The target is MSMEG_3845, a protein of the UPF0235 family from Mycolicibacterium smegmatis. The site considered here spans several strands, a helical region and neighbouring loops.

Target sequence: MSETVVVRVKPGSRKGPLVETADDGTLTIYVQERAVDGKANAAVTKLLAAHLGVPPSRVELASGATARLKRFRIS

The binder is a nanobody of 116 residues, with recognition loops CDR1, CDR2 and CDR3.

Starting sequence: QVQLQESGGGLVQAGGSLRLSCVASGRTLGAPYMVWFRQAPGKERKFVAAILFRASNYAESVKGRFTISRDNAKNTVHLQMNSLKPEDTAVYYCHSYDGAIGRNYWGKGTQVTVSS

Predicted complex (target, then binder):
Amino acid sequence: MSETVVVRVKPGSRKGPLVETADDGTLTIYVQERAVDGKANAAVTKLLAAHLGVPPSRVELASGATARLKRFRIS
Amino acid sequence: QVQLQESGGGLVQAGGSLRLSCVASGRTLGAPYMVWFRQAPGKERKFVAAILFRASNYAESVKGRFTISRDNAKNTVHLQMNSLKPEDTAVYYCHSYDGAIGRNYWGKGTQVTVSS
């Protein structure tokens, strides 16, 4: 069964790589990769997969490629 | 509309245990991400534990003592609280974020009081 999750992404952050729950309850992922490099989405995908304990192939960016709130599908 | 309702709070002596439940009604609790927060009087609401699909994470202050879980019906998330301490005294809230419509849902809270 596939599930979706919404993640707030903080690219270009010295805190990264990090997965945490923000004070407002949002799952927040910090990566050092900057958004302008085009590598931030890939880094977030890899980090989310590691956090979930699943292969990266099971984690897919479903929407929000250019937005700070991104929806991921986990298969 | 999703509505969240916490239960299982109460008064317990230090060292004791409580099991909190969060029941969702309305749209399914199929959202994979559920969070417990707590708020002590006069303090900010603080993260306690979260469950995302099969993965869980915990605030450092509760790690090893609290366990978050989801039951087979998927309409209920539990927080098993063991080895309770007076500093665990707070109102406990469950939280869900429905990313499909961009809405945060909070329960009304359940009081946990740990006496020495």

All structures and binding outcomes below are computed, not measured. Numbering is sequential along each chain rather than by antibody convention, and residues belong to the binder unless assigned to the target. Each variant is compared with the reference, the best design so far. The first reference is the starting nanobody, which cannot be placed on the target with confidence.

## Variant 1: positions 32 and 55

The replacements are proline 32 to glycine in CDR1 and alanine 55 to glycine in CDR2. Neither original residue has an assignable contact. The pair appears detrimental to predicted binding and is dropped. Glycine loosens a backbone, but with both poses uncertain, contacts offer no explanation.

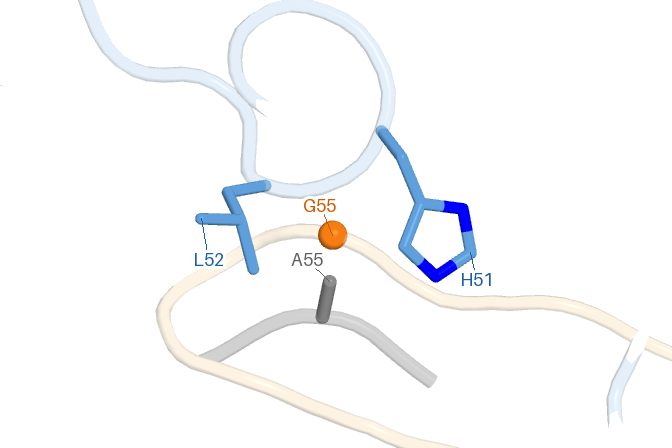
Alanine 55 to glycine near target His51 and Leu52, with the old side chain gray, the new one orange and target residues blue. Dashes in these pictures mark polar contacts in a single prediction; only those that persist from model to model count as bonds in the text.

## Variant 2: positions 33 and 57

Tyrosine 33 to tryptophan enlarges a CDR1 ring, while asparagine 57 to methionine removes a CDR2 amide. Neither has known partners beforehand. Predicted affinity worsens, so the reference stands. The added hydrophobic surface yields no reliable pose.

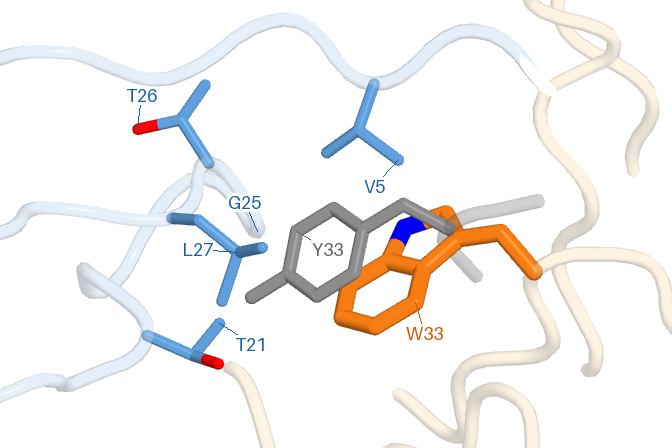
Tyrosine 33 to tryptophan, with target Val5, Thr21, Gly25, Thr26 and Leu27.

## Variant 3: positions 33 and 56

Tyrosine 33 to arginine accompanies serine 56 to isoleucine, again with no established contacts. The predicted outcome is a gain of affinity, and this variant becomes the reference. A pose emerges in which Arg33 hydrogen bonds to the backbone of target Gly25, while Ile56 has no stable partner. Arginine's long reach and donor groups plausibly suit an exposed loop backbone, although Ile56 could contribute indirectly.

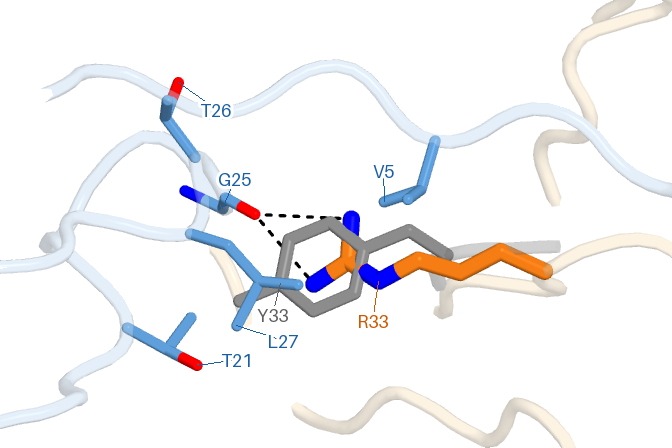
Tyrosine 33 to arginine, with target Val5, Thr21, Gly25, Thr26 and Leu27.

## Variant 4: position 31

Alanine 31 to isoleucine alters a CDR1 residue whose backbone hydrogen bonds to target Glu3. Computed affinity goes down, and alanine stays. The pose becomes uncertain, perhaps because a branched side chain hinders the backbone's close approach.

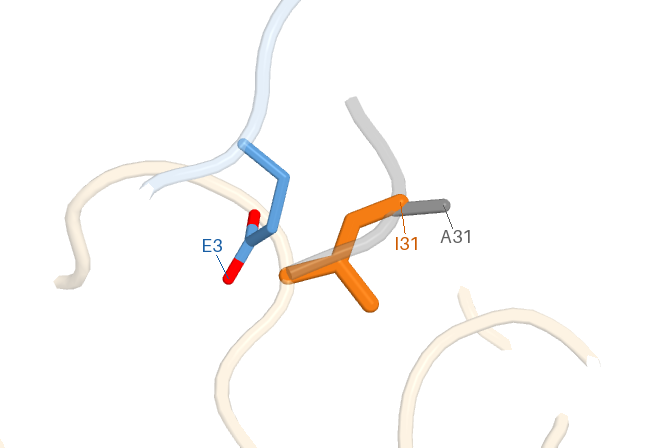
Alanine 31 to isoleucine beside target Glu3.

## Variant 5: positions 52 and 55

Leucine 52 to phenylalanine is paired with alanine 55 to tyrosine. Binder Leu52 rests against target Val5 and Leu52, and Ala55 against target His51 and Leu52. The expected effect on affinity is detrimental, and neither is kept. No dependable pose remains; either ring may overfill an already occupied space.

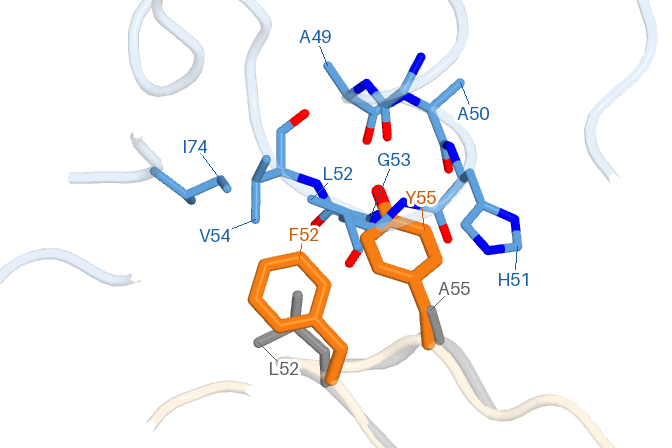
Leucine 52 to phenylalanine and alanine 55 to tyrosine, laid onto the earlier pose, with target Leu48 through Val54 and Ile74.

## Variant 6: positions 31 and 33

Alanine 31 to histidine and arginine 33 to tryptophan change the residues bonded to target Glu3 and Gly25, respectively. Modelled binding suffers greatly, and the reference is retained. The binder can no longer be placed reliably. Crowding at 31 and the loss of arginine's flexible reach are both plausible causes.

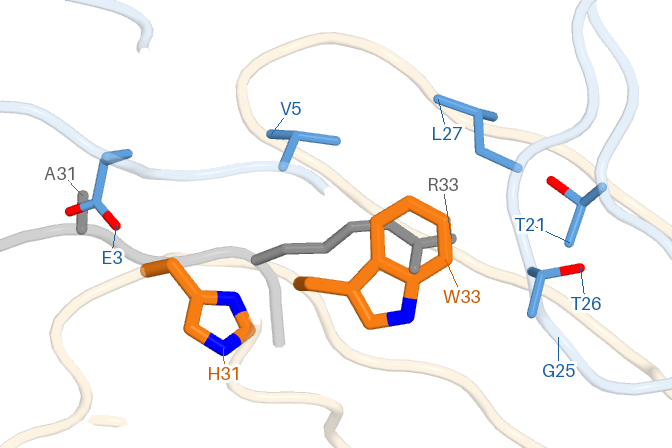
Arginine 33 to tryptophan and alanine 31 to histidine, with target Glu3, Val5, Thr21 and Gly25 through Leu27.

## Variant 7: position 99

Glycine 99 to alanine adds a methyl group where CDR3 grazes target Thr4. It appears inconsequential for predicted binding and is not carried forward. Ala99 does pack against that threonine, so there seems to be room for a methyl but little to gain from it.

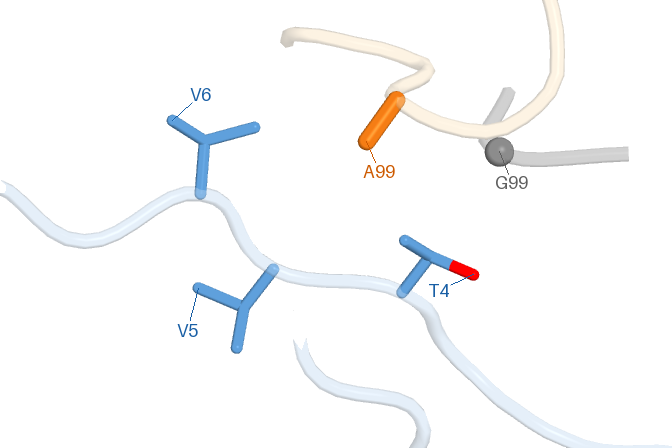
Glycine 99 to alanine, with target Thr4, Val5 and Val6.

## Variant 8: position 53

Phenylalanine 53 to valine shrinks a CDR2 side chain lying against target Glu3, Leu52 and Ile74. Predicted affinity worsens, and phenylalanine stays. The pose loses definition, probably because valine is too short to cover the largely hydrophobic patch that the ring spans.

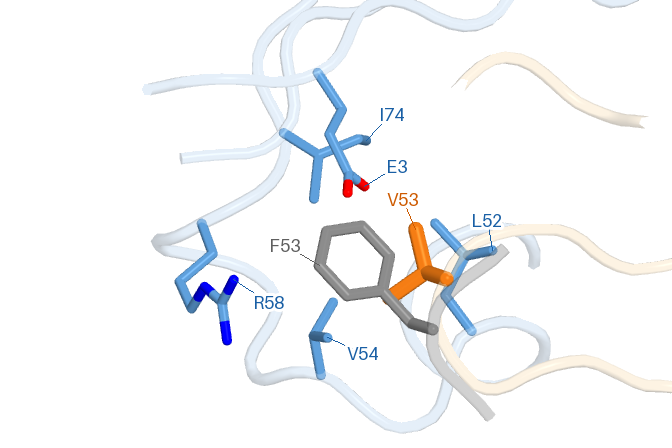
Phenylalanine 53 to valine, with target Glu3, Leu52, Val54, Arg58 and Ile74.

## Variant 9: positions 53 and 55

Phenylalanine 53 to isoleucine changes the same ring, and alanine 55 to proline changes the residue against target His51 and Leu52. A large loss of affinity is predicted, and both are discarded. No reliable pose is found. Isoleucine lacks the ring's flat face, and proline restricts the backbone, so either could disturb CDR2.

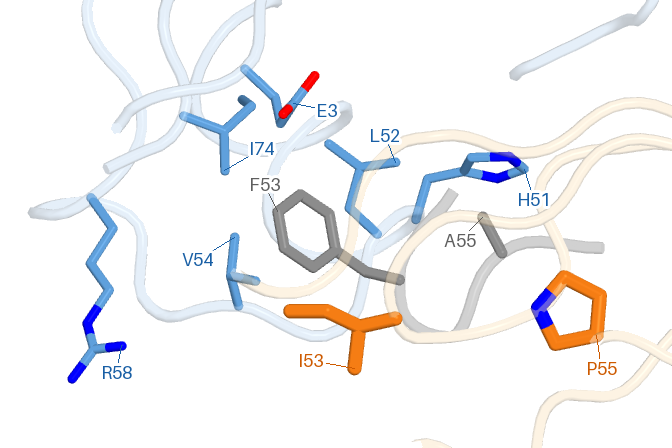
Phenylalanine 53 to isoleucine and alanine 55 to proline, with target Glu3, His51, Leu52, Val54, Arg58 and Ile74.

## Variant 10: positions 33 and 53

Arginine 33 to alanine shortens the partner of target Gly25, while phenylalanine 53 to tyrosine adds a hydroxyl to the ring near target Leu52 and Ile74. Computed affinity falls sharply, leaving the reference unchanged. The pose is uncertain. Alanine cannot supply arginine's hydrogen bond, and burying a hydroxyl may be costly, but the effects cannot be separated.

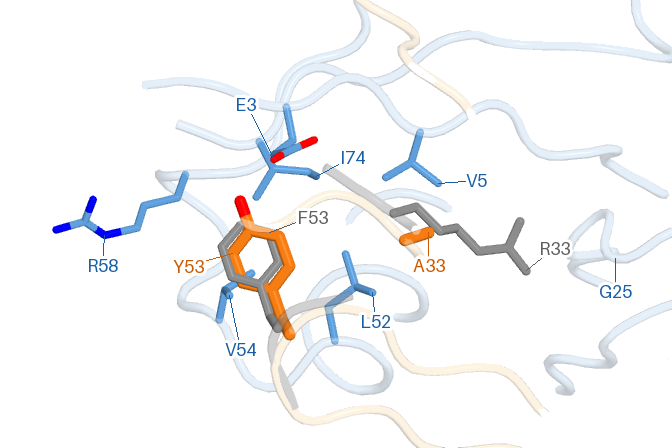
Phenylalanine 53 to tyrosine and arginine 33 to alanine, with target Glu3, Val5, Gly25, Leu52, Val54, Arg58 and Ile74.

## Variant 11: position 55

Alanine 55 to histidine is made alone, where the methyl meets target His51 and Leu52. The expected effect on affinity is unfavorable, and histidine is dropped. Confidence in the pose disappears, suggesting too little room for a ring beside the target helix.

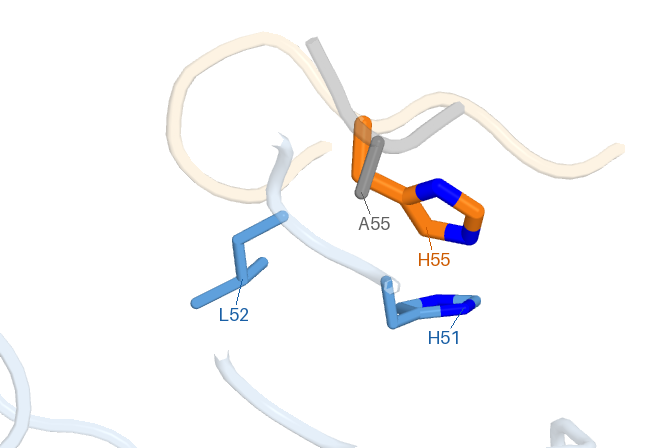
Alanine 55 to histidine beside target His51 and Leu52.

## Variant 12: positions 57 and 102

Asparagine 57 to threonine comes with glycine 102 to aspartate. Asn57 only brushes target Thr21 and His51, and Gly102 in CDR3 has no persistent contact. Modelled binding improves greatly, making this the new reference. Thr57 hydrogen bonds to target Thr21, which may suit its short, hydroxyl-bearing side chain. Asp102 makes no lasting contact, yet could affect loop shape or overall charge, so the credit belongs to the pair.

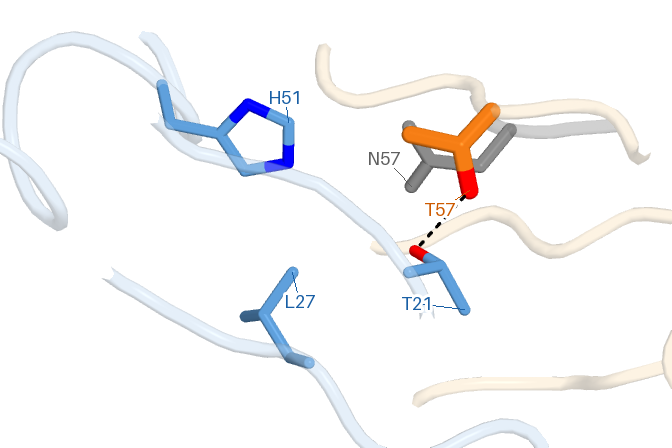
Asparagine 57 to threonine, with target Thr21, Leu27 and His51.

## Variant 13: positions 54 and 99

Arginine 54 to isoleucine is combined with glycine 99 to tyrosine. Arg54 bonds backbone to backbone with target Leu52, and Gly99 skims target Thr4. The pair appears strongly detrimental to predicted binding and is set aside. The pose becomes unreliable. Branching at 54 may distort the bonded backbone, or tyrosine may exceed the space that accepted alanine at 99.

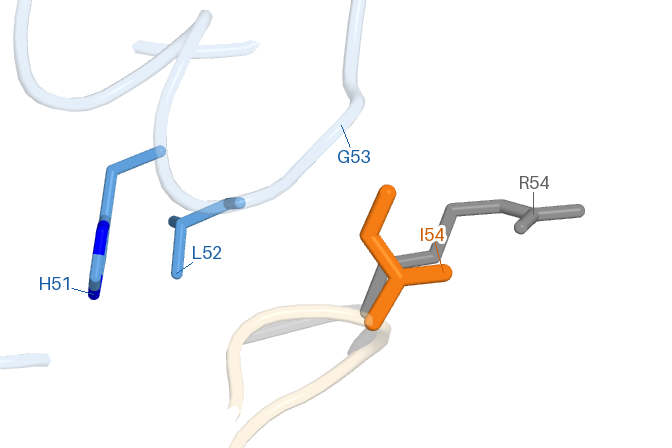
Arginine 54 to isoleucine, with target His51, Leu52 and Gly53.

## Variant 14: positions 32 and 97

The replacements are proline 32 to glutamate and tyrosine 97 to alanine. Pro32 lightly touches target Glu3; Tyr97 in CDR3 packs against target Thr4 and Val6 and hydrogen bonds to target Arg71. Predicted affinity worsens markedly, and neither is kept. Glu32 sits near the like charge of target Glu3, Ala97 loses steady contact, and the backbone bonds of Ala31 and Arg54 disappear. Repulsion and lost aromatic packing may both contribute.

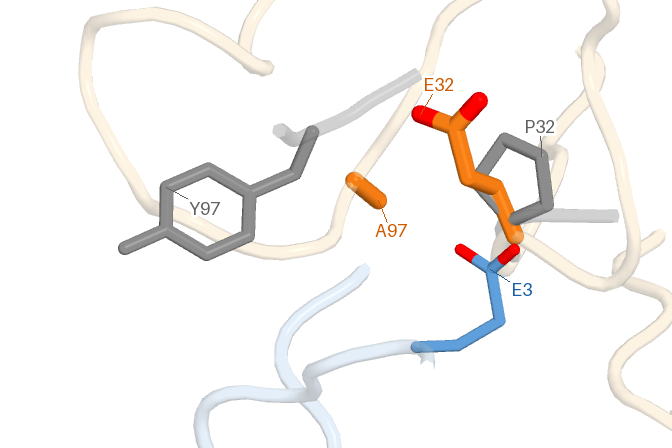
Tyrosine 97 to alanine and proline 32 to glutamate, with the old binder laid onto the new pose and target Glu3 drawn.

## Variant 15: positions 32 and 57

Proline 32 to valine alters the light contact with target Glu3, and threonine 57 to lysine alters the hydrogen bond to target Thr21. The prediction is a large loss of affinity, so the reference holds.

Val32 still grazes target Glu3, while Lys57 packs against target Thr21 and bonds to its backbone. Arg27 gains a salt bridge to target Glu3, Ala31 trades its bond to that glutamate for packing, and Arg33 packs against target Gly25. However, framework Phe37 and Phe47 lose their packing against target Gly25 and Thr21, respectively. The binder seems to shift, with the new contacts failing to compensate.

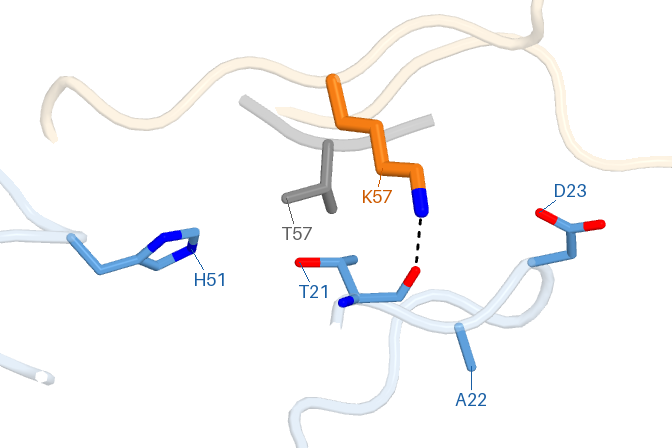
Threonine 57 to lysine, with target Thr21, Ala22, Asp23 and His51.

## Variant 16: position 30

Glycine 30 to aspartate adds a side chain where CDR1 just reaches target Met1 and Glu3. Computed affinity drops steeply, and glycine stays. Asp30 packs against target Met1 and bonds through its backbone to target Glu3. Arg33 gains a bond to target Thr21, while Tyr97 leaves target Thr4. These contacts do not explain the decline; a negative charge near target Glu3, or lost glycine flexibility, might.

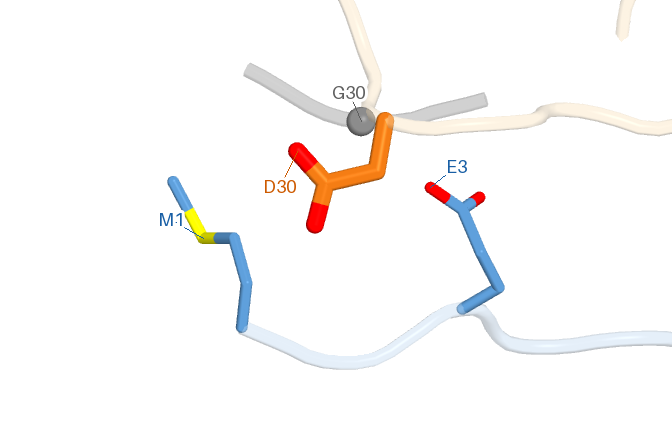
Glycine 30 to aspartate, with target Met1 and Glu3.

## Variant 17: position 55

Alanine 55 to glycine removes the methyl lying against target His51 and Leu52. Modelled binding improves greatly, and the variant becomes the reference. Gly55 forms a backbone-to-backbone hydrogen bond with target His51. Arg33 adds a bond to target Thr21 and packing against target Leu27, and Thr57 meets target Glu20, though Tyr97 leaves target Thr4.

Glycine probably lets CDR2 settle closer to the helix, consistent with the poorer predictions for larger residues here. Variant 1 contains the same replacement, but alongside Gly32 and in a binder with no defined pose, so its value may depend on context.

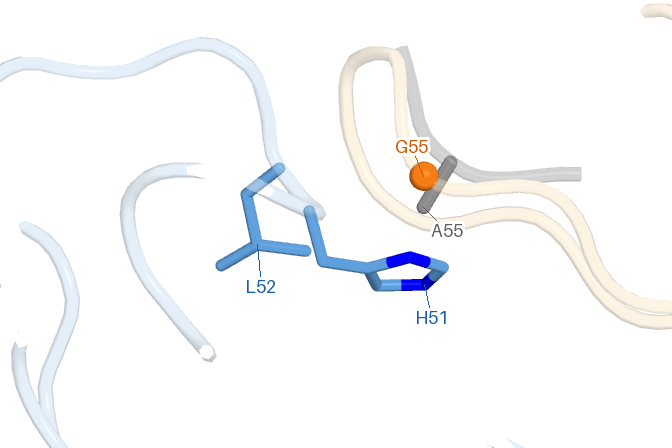
Alanine 55 to glycine beside target His51 and Leu52.

## The resulting design

Variant 17 is the best design overall, with a confidently modelled interface and far better predicted binding than the start. It carries Arg33, Gly55, Ile56, Thr57 and Asp102.

Final sequence: QVQLQESGGGLVQAGGSLRLSCVASGRTLGAPRMVWFRQAPGKERKFVAAILFRGITYAESVKGRFTISRDNAKNTVHLQMNSLKPEDTAVYYCHSYDGAIDRNYWGKGTQVTVSS

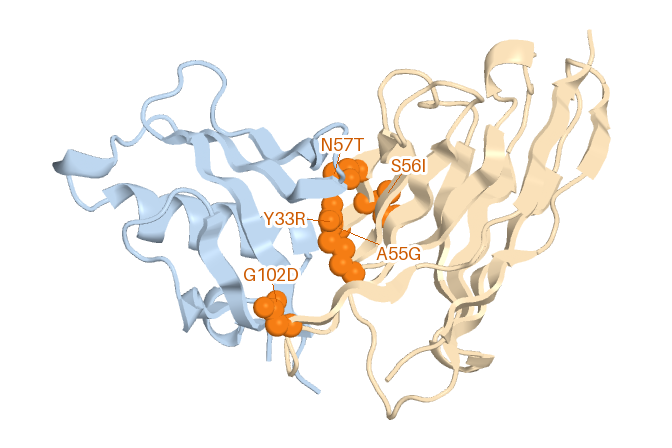
The final complex, target pale blue and binder pale orange, with side chains that differ from the start as orange spheres.

## What the target asks of a binder

The predictions favor a closely fitting CDR2: Leu52 against target Val5 and Leu52, the Phe53 ring across target Glu3, Leu52 and Ile74, and backbone bonds from Arg54 and Gly55 to the target helix. Around target Thr21 and Gly25, they favor a long hydrogen-bond donor at 33 and a short polar residue at 57, though each arrives in a pair.

Ala31 and Pro32 meet target Glu3, and Tyr97 offers a ring to target Val6 and a hydrogen bond to target Arg71. Framework Phe37, Lys46 and Phe47, never varied, hold the loop from target Asp23 to Gly25, with Lys46 forming a salt bridge to that aspartate.

The predictions disfavor bulk at 31 or 55, a smaller side chain at 53 and aspartate at 30. Paired replacements also caution against an acid at 32 and against removing Arg33 or Tyr97. Added contacts alone do not ensure better predicted binding.